# Substitutions in a nanobody against an Ilumatobacter DUF971 family protein

Target, a DUF971 family protein from Ilumatobacter: MSAGDVVGIEVERDSHMAVTFDDDVTVRYGVGELRLACPCATCVGRRNAGESVSPAVERGELVSITDAALAGAFGINLDWSDGHRTGIYAWTYLREAFDTGRLGTAA

Starting nanobody (both chains are numbered sequentially): EVQLVESGGGLVQTGDSLRLSCAASGSISSPLVMAWFRQAPGKQRELVARVLLSDPTMYADFAKVRFTISRDTAKQTVYLQMSSLRPEDTAVYYCAVLFIDVDYWGQGTQVTVSS

Predicted structure:
């Protein structure tokens, strides 16, 4: 059963984004883990090279969501307090990461 | 590339405690998950416990009461404290570090719990 559609989104800028999928699963994604899991080409490249995606998050510093905008029907673009703004998080990306235990917790 | 080395396994008696350690070497930046898995002979590998960067530990049902996972980020080390061990806990215990794009696994440490 595909459960890629989203029926609810809640952003707590300094804490998490909660996403409710159309199968009534709600997943809470922490801001730090979202920042480290940014899917943009720059962040993918840094992870593949073993480089830091966000030194601030690694130091335990808060990196907040400063803006959030829907990207069509497919996902959400998140802007971050460290100036990073290139990540578009597809809902399927977020759901698969939860299903495989890499990102998010059931609310 | 991350290399993981488990230690702390061994032969113990029912009711004993053990602390397993997993030390990461090499360049480890920005892992999402650090976890322990186990595999008993003839069984599939199963999750024991995991810790996320930003929040809570998650335990398999069999581990919720008896096992505690913890993390020392300064030492790049994750621990599994096991108490009240039972013969059914006999398995090879594996440390895992999961990134969104790639996973790393240790070679495993044997835990054997005798009657």
């Amino acid at each position: 059963m595909s459960a890629g559609d989203v029926v609810g989104i809640e952003v707590e800028r300094d804490s998490h984004m909660a996403v409710t999928f159309d199968d009534d699963v709600t997943v809470r994604y922490g801001v730090g883990e979202l920042r480290l899991a940014c899917p943009c080409a720059t962040c993918v490249g840094r992870r593949n090279a073993g480089e830091s995606v966000s030194p601030a998050v690694e130091r335990g510093e808060l990196v907040s969501i400063t803006d959030a905008a829907l990207a069509g029907a497919f996902g959400i673009n998140l802007d971050w307090s460290d100036g990073h703004r290139t990540g578009i998080y597809a809902w399927t990306y977020l759901r698969e990461a939860f299903d495989t235990g890499r990102l998010g917790t059931a609310a | 590339e991350v290399q993981l080395v488990e230690s702390g396994g061994g032969l113990v008696q029912t009711g004993d405690s053990l602390r397993l350690s997993c030390a990461a070497s090499g360049s480890i930046s920005s892992p999402l998950v650090m976890a322990w898995f186990r595999q008993a002979p003839g069984k599939q590998r199963e999750l024991v416990a995991r810790v996320l960067l930003s929040d809570p530990t998650m335990y398999a049902d069999f581990a919720k009461v008896r096992f505690t996972i913890s993390r020392d980020t300064a030492k790049q080390t994750v621990y599994l404290q096991m108490s009240s061990l039972r013969p059914e806990d006999t398995a090879v215990y594996y440390c895992a570090v999961l990134f969104i794009d790639v996973d790393y696994w240790g070679q495993g440490t044997q835990v054997t719990v005798s009657s």

All structures were modelled, and their effects on binding were predicted by scoring rather than measured.

## Step 1: F99->R

The nanobody's F99 lay in CDR3. Its contacts were unknown, because the starting design had no reliable binding pose.

With arginine there, predicted affinity rose, and the variant became the baseline. R99 packed against target R47 and hydrogen-bonded to its backbone, while its own backbone bonded to target R102. Phenylalanine's side chain cannot donate a hydrogen bond, so the link to R47 probably outweighed the cost of bringing two positive charges together.

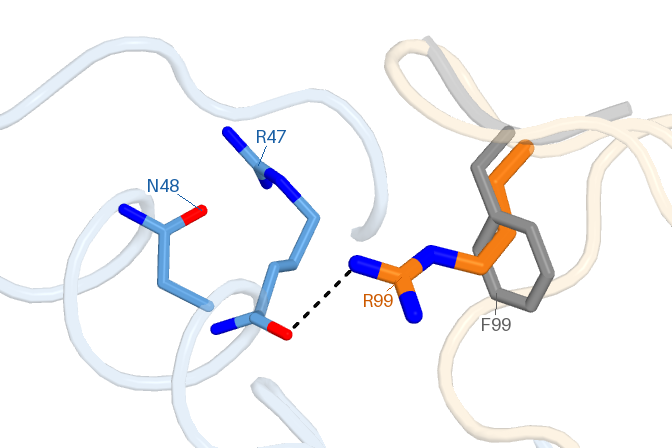
F99->R, with the old side chain in gray, the new one in orange, and target R47 and N48 in blue. Each close-up shows one of several predicted models, with close polar atoms joined by dashes; the text counts only contacts that most of the models share.

## Step 2: D103->T

In CDR3, D103 formed a salt bridge with target R102.

The variant was far inferior by the score and had no dependable pose. Threonine is neutral, so losing the charge pair was the likely cause.

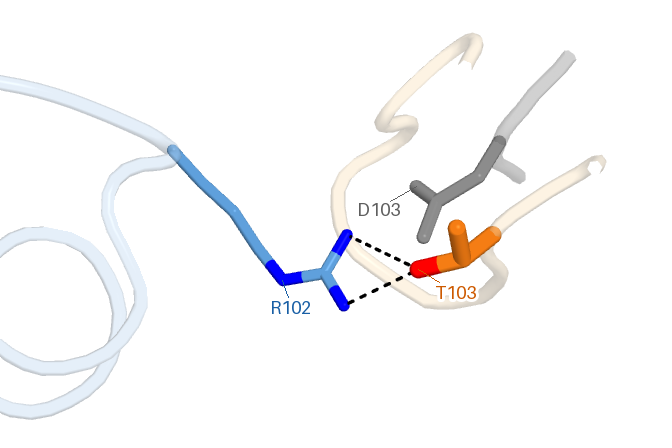
D103->T beside target R102.

## Step 3: S30->N and D103->T

The same D103 substitution was paired with one in CDR1. There, S30 packed against target L36 and R47, hydrogen-bonded to the backbone of V53, and bonded to E58 through both side chain and backbone.

Predicted affinity fell sharply, and no clear pose emerged. D103->T had done this much alone, so the step revealed little about asparagine.

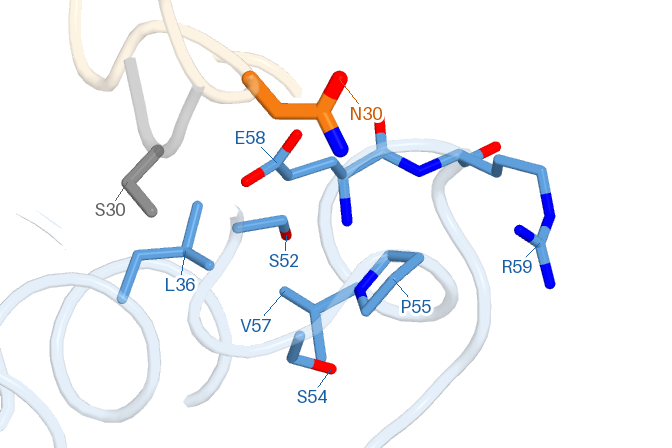
S30->N, overlaid on the earlier pose, near target L36, S52 and E58.

## Step 4: L53->M and D101->T

L53, in CDR2, rested against G32, E33 and L36 of a target helix, and its backbone hydrogen-bonded to E33. D101, in CDR3, only grazed target R47 and N48.

The pair was predicted to destabilize the complex severely, leaving its pose uncertain. Either the loss of leucine's branched shape or the loss of a negative charge near R47 could have been responsible.

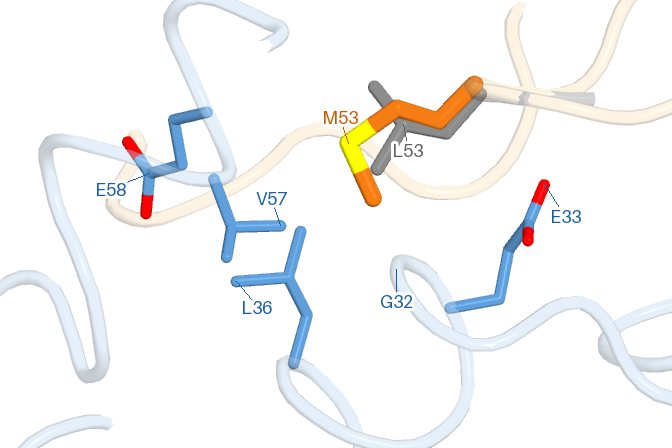
L53->M, overlaid on the earlier pose, with target G32, E33 and L36.

## Step 5: S30->Y

Tyrosine replaced the CDR1 serine that hydrogen-bonded to target V53 and E58.

This design was much inferior by the score, with no credible pose. A large, rigid ring probably could not fit where the small hydroxyl had made its bonds.

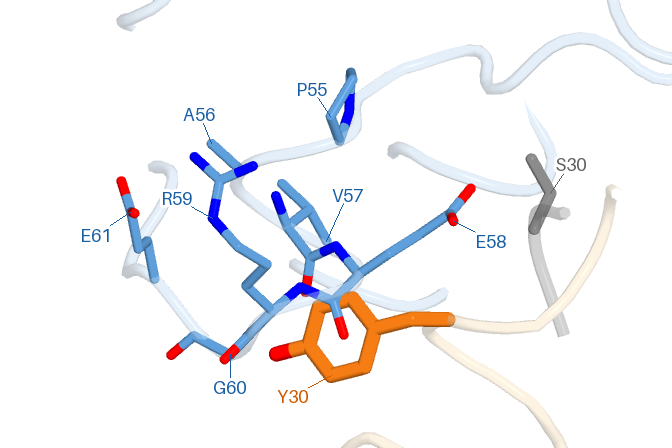
S30->Y, overlaid on the earlier pose, near target V57, E58 and R59.

## Step 6: P31->M

P31, next along CDR1, lay against target E58.

Predicted affinity dropped steeply, and the nanobody found no settled position. Proline restricts the backbone, and the loop may have needed that restraint in this particular sequence.

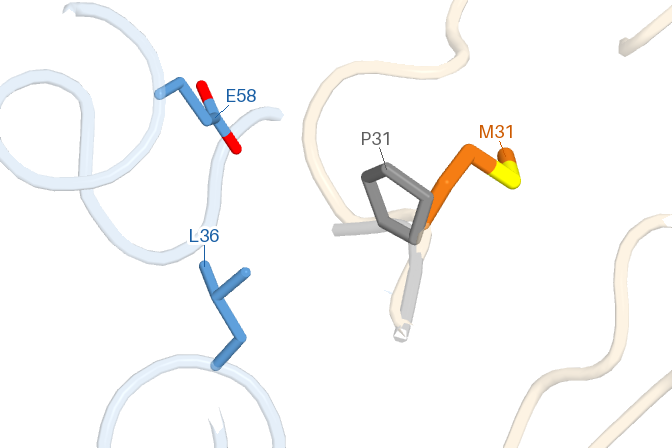
P31->M with target L36 and E58.

## Step 7: S30->D and V33->I

Two CDR1 residues changed together: S30, bonded to target V53 and E58, and V33, which packed against target R102.

By the score, the variant was far inferior, and its pose was unresolved. Aspartate may have been repelled by E58, or isoleucine may have crowded R102; the effects could not be separated.

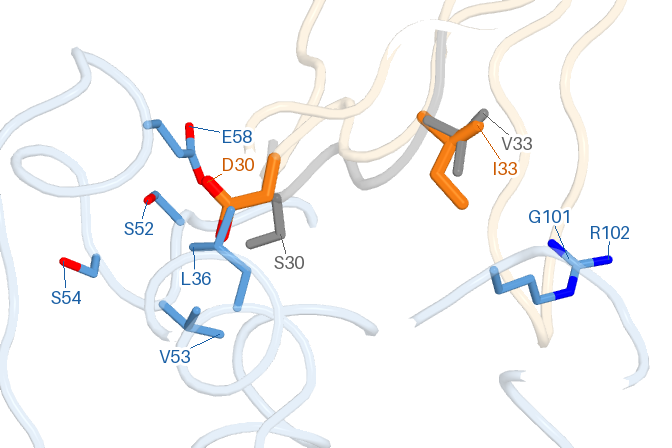
S30->D and V33->I, overlaid on the earlier pose, with target V53, E58 and R102.

## Step 8: S30->N

Asparagine was now introduced alone at S30, which touched target L36, R47, V53 and E58.

The substitution was predicted to stabilize the complex and entered the baseline. N30 packed against target R47, S52 and V53, hydrogen-bonded to the backbones of E51 and V53, and kept the bond from its own backbone to E58. Nanobody S29 gained a bond to the backbone of target G50, although nanobody I100 lost contact with target R102.

The small, neutral amide apparently suited the target loop's exposed backbone. This result also pointed to D103->T as the liability in step 3.

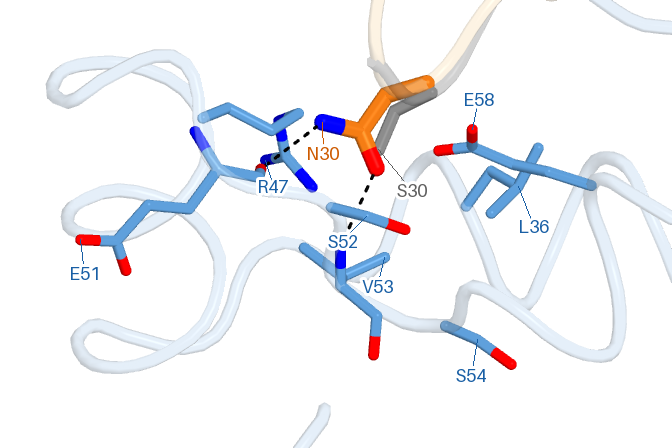
S30->N among target R47, E51, S52, V53 and E58.

## Step 9: P56->N

P56, in CDR2, made no consistent contact with the target.

Predicted affinity nevertheless fell greatly, and no trustworthy pose remained. The contacts offered no explanation, though asparagine may have altered the loop's shape.

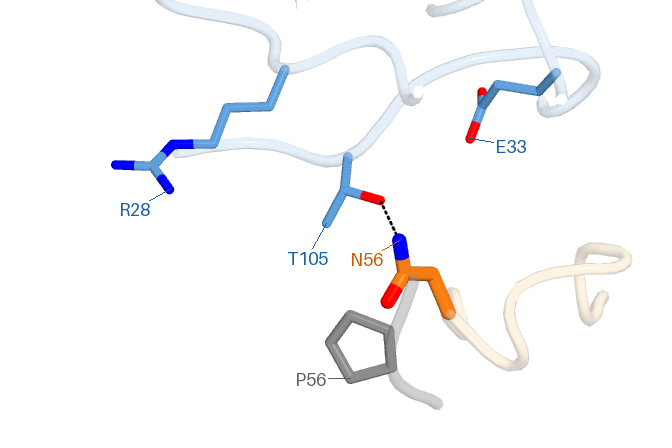
P56->N with target R28, E33 and T105.

## Step 10: P31->M and P56->V

Two prolines were replaced: P31, which lay against target E58, and P56, which had no steady partner.

The double variant was superior by the score and became the baseline. M31 only brushed target L36, while V56 packed against target T105. Nanobody L98 and D101 gained packing against target R102 and R47, respectively, but nanobody L53 and S54 lost their hydrogen bonds to target E33.

These scattered changes suggested a slight resettling of the nanobody. P31->M had been harmful in step 6, so its effect seemed to depend on V56, N30 or both. Valine was never tried alone, and neither substitution could take sole credit.

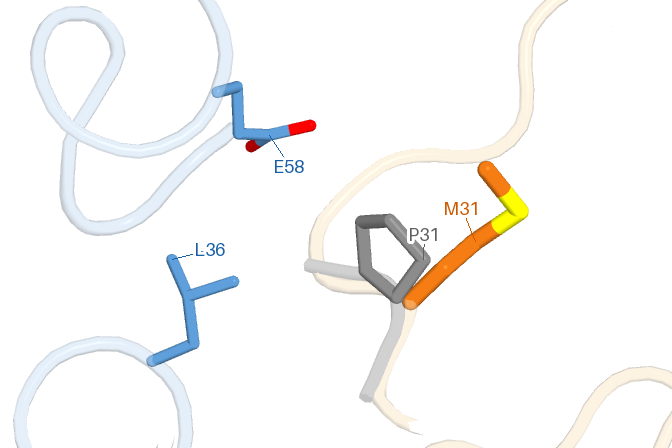
P31->M beside target L36 and E58.

## Step 11: S29->F and R99->Y

S29, in CDR1, hydrogen-bonded to the backbone of target G50 and packed against S52. R99 bonded to the backbone of target R47 and, through its own backbone, to target R102.

Together, the substitutions were predicted to destabilize the complex strongly. F29 found no steady partner, and Y99 kept the R102 bond but merely packed against R47. Nanobody N30 lost its contacts with target R47, E51 and S52. New contacts, from N30 to target E58 and from nanobody Y104 to the R47 backbone, apparently could not compensate for the weakened hold on the target loop.

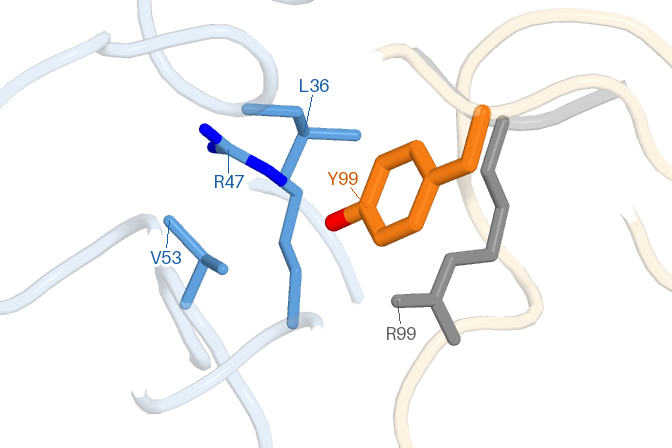
R99->Y with target L36, R47 and V53.

## Step 12: R99->F

The original phenylalanine replaced R99, the CDR3 residue linking target R47 and R102.

Predicted affinity plunged, and the pose became uncertain again. Even with the later substitutions present, arginine's bond to the R47 backbone appeared to be needed.

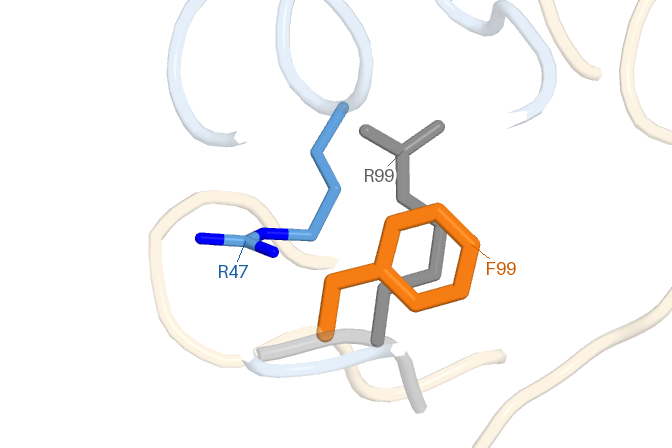
R99->F beside target R47.

## Step 13: S29->N and N30->I

S29 and N30 together hydrogen-bonded to the backbone of the target loop at G50, E51 and V53.

Replacing both gave a design far inferior by the score, without a convincing pose. Isoleucine cannot make the amide's hydrogen bonds, but the change at position 29 could also have been responsible.

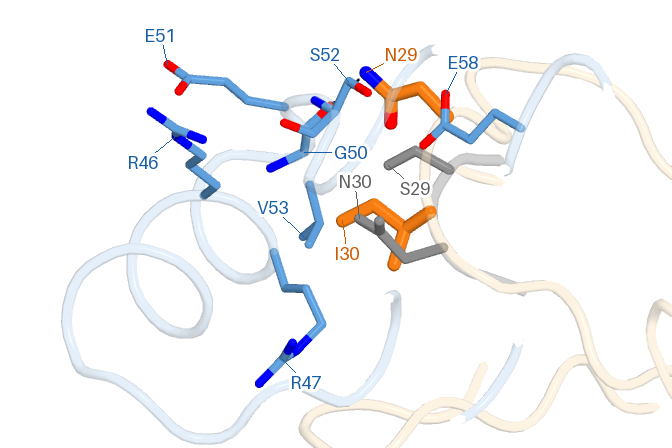
S29->N and N30->I with target R47, G50, E51, S52 and V53.

## Step 14: S29->F

Phenylalanine alone replaced S29, the partner of target G50 and S52.

Predicted affinity fell. F29 packed against target E51, S52 and E58 but lost the G50 bond, probably a poor exchange on so polar a surface. The decline was smaller than in step 11, suggesting that R99->Y had added to the damage there.

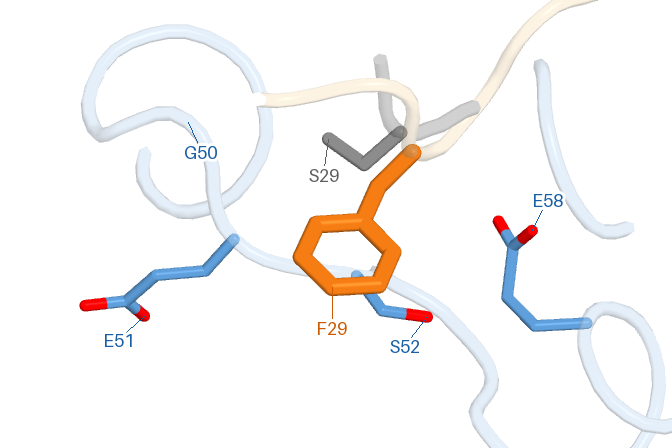
S29->F with target G50, E51, S52 and E58.

## Step 15: D101->R

In the baseline, CDR3 residue D101 packed against target R47.

The charge reversal was predicted to be highly destabilizing, and no reliable pose was found. A longer, positive side chain was probably unwelcome beside both target R47 and the nanobody's own R99.

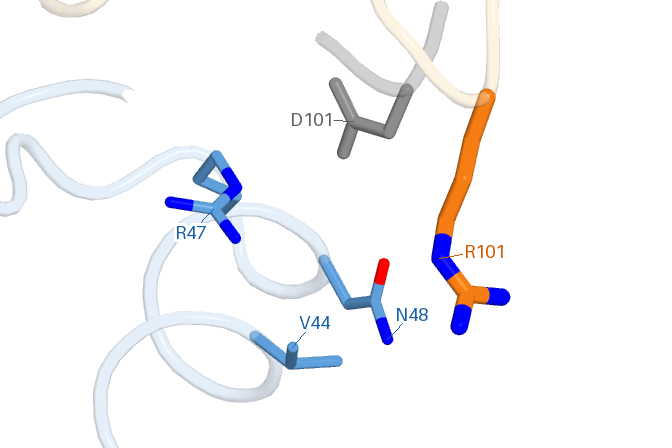
D101->R, overlaid on the earlier pose, near target V44, R47 and N48.

## Step 16: R99->L

Leucine replaced R99, whose side chain bonded to the backbone of target R47.

The result was greatly inferior by the score. L99 retained only the backbone bond to target R102. In CDR1, S29 lost its bond to target G50, and N30 lost its packing against target R47 and S52. Arginine thus seemed to help seat CDR1 as well, a role that tyrosine had not filled in step 11 either.

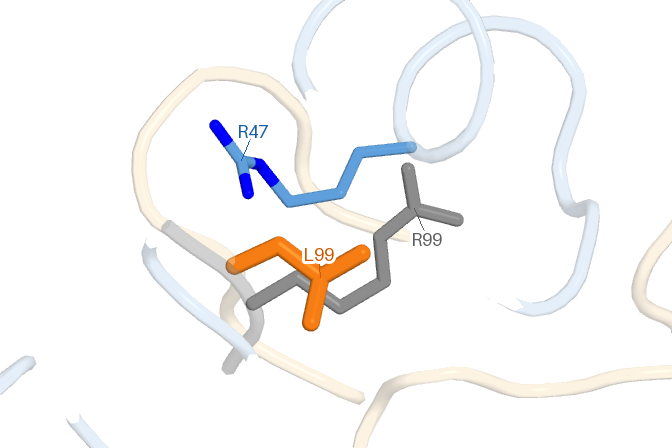
R99->L beside target R47.

## Step 17: L32->N

L32, in CDR1, nestled against target E33, R102 and L103.

Predicted affinity fell heavily, and the pose was no longer well defined. Leucine probably supplied nonpolar packing against L103 and the carbon portions of the two charged side chains, which a polar amide would replace poorly.

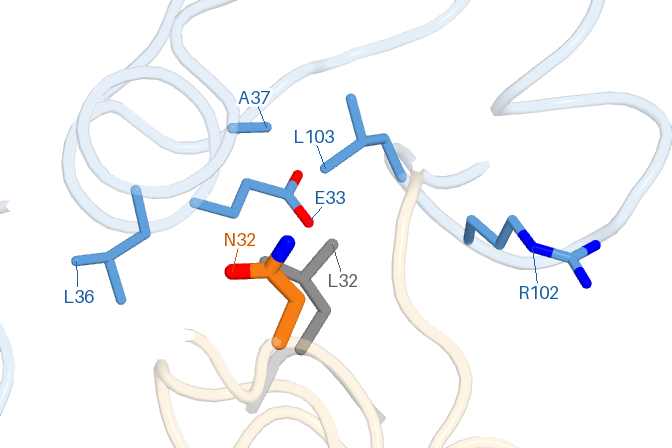
L32->N among target E33, L36, R102 and L103.

## Step 18: S29->N

Asparagine alone replaced S29, which bonded to target G50 and touched S52.

The substitution was predicted to destabilize the complex greatly. Yet N29 kept both contacts and added packing against target E58, so the contacts did not explain the loss. It did show that this change could have sufficed for the decline in step 13.

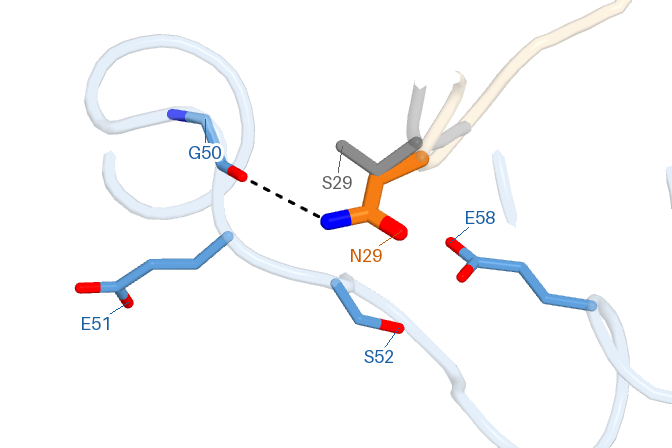
S29->N with target G50, E51, S52 and E58.

## The resulting design

The best design was the baseline from step 10, carrying S30->N, P31->M, P56->V and F99->R. It was far superior to the start by the score, although its interface was modelled with only moderate confidence.

Final nanobody: EVQLVESGGGLVQTGDSLRLSCAASGSISNMLVMAWFRQAPGKQRELVARVLLSDVTMYADFAKVRFTISRDTAKQTVYLQMSSLRPEDTAVYYCAVLRIDVDYWGQGTQVTVSS

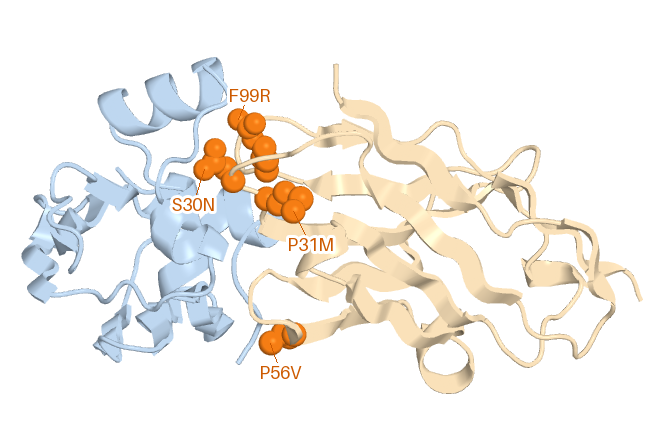
The whole final complex, with the target in pale blue, the nanobody in pale orange, and side chains that differ from the start as orange spheres.

## What the predictions favor

The predictions favor a binder that engages both target R47 with its adjoining G50–V53 loop and the target loop around R102. On the first side, they favor small, neutral hydrogen-bonding residues in CDR1, specifically serine at 29 and asparagine at 30. Arginine at binder position 99 links the two sides. Aspartate is preferred at binder position 101, beside target R47, and at 103, where it pairs with target R102.

Nonpolar packing completes the modelled interface, most clearly through binder L32 against target E33, R102 and L103. Binder I100, untested by substitution, contacts target A37, R47, Y93 and L103, with V33, L53 and L98 of the binder adding smaller contacts. Binder M31 and V56 are supported only as a pair.

In the binder, the predictions disfavor aromatic rings at 29, 30 and 99, leucine at 99, arginine at 101, loss of the charge at 103, and asparagine at 29, 32 or 56.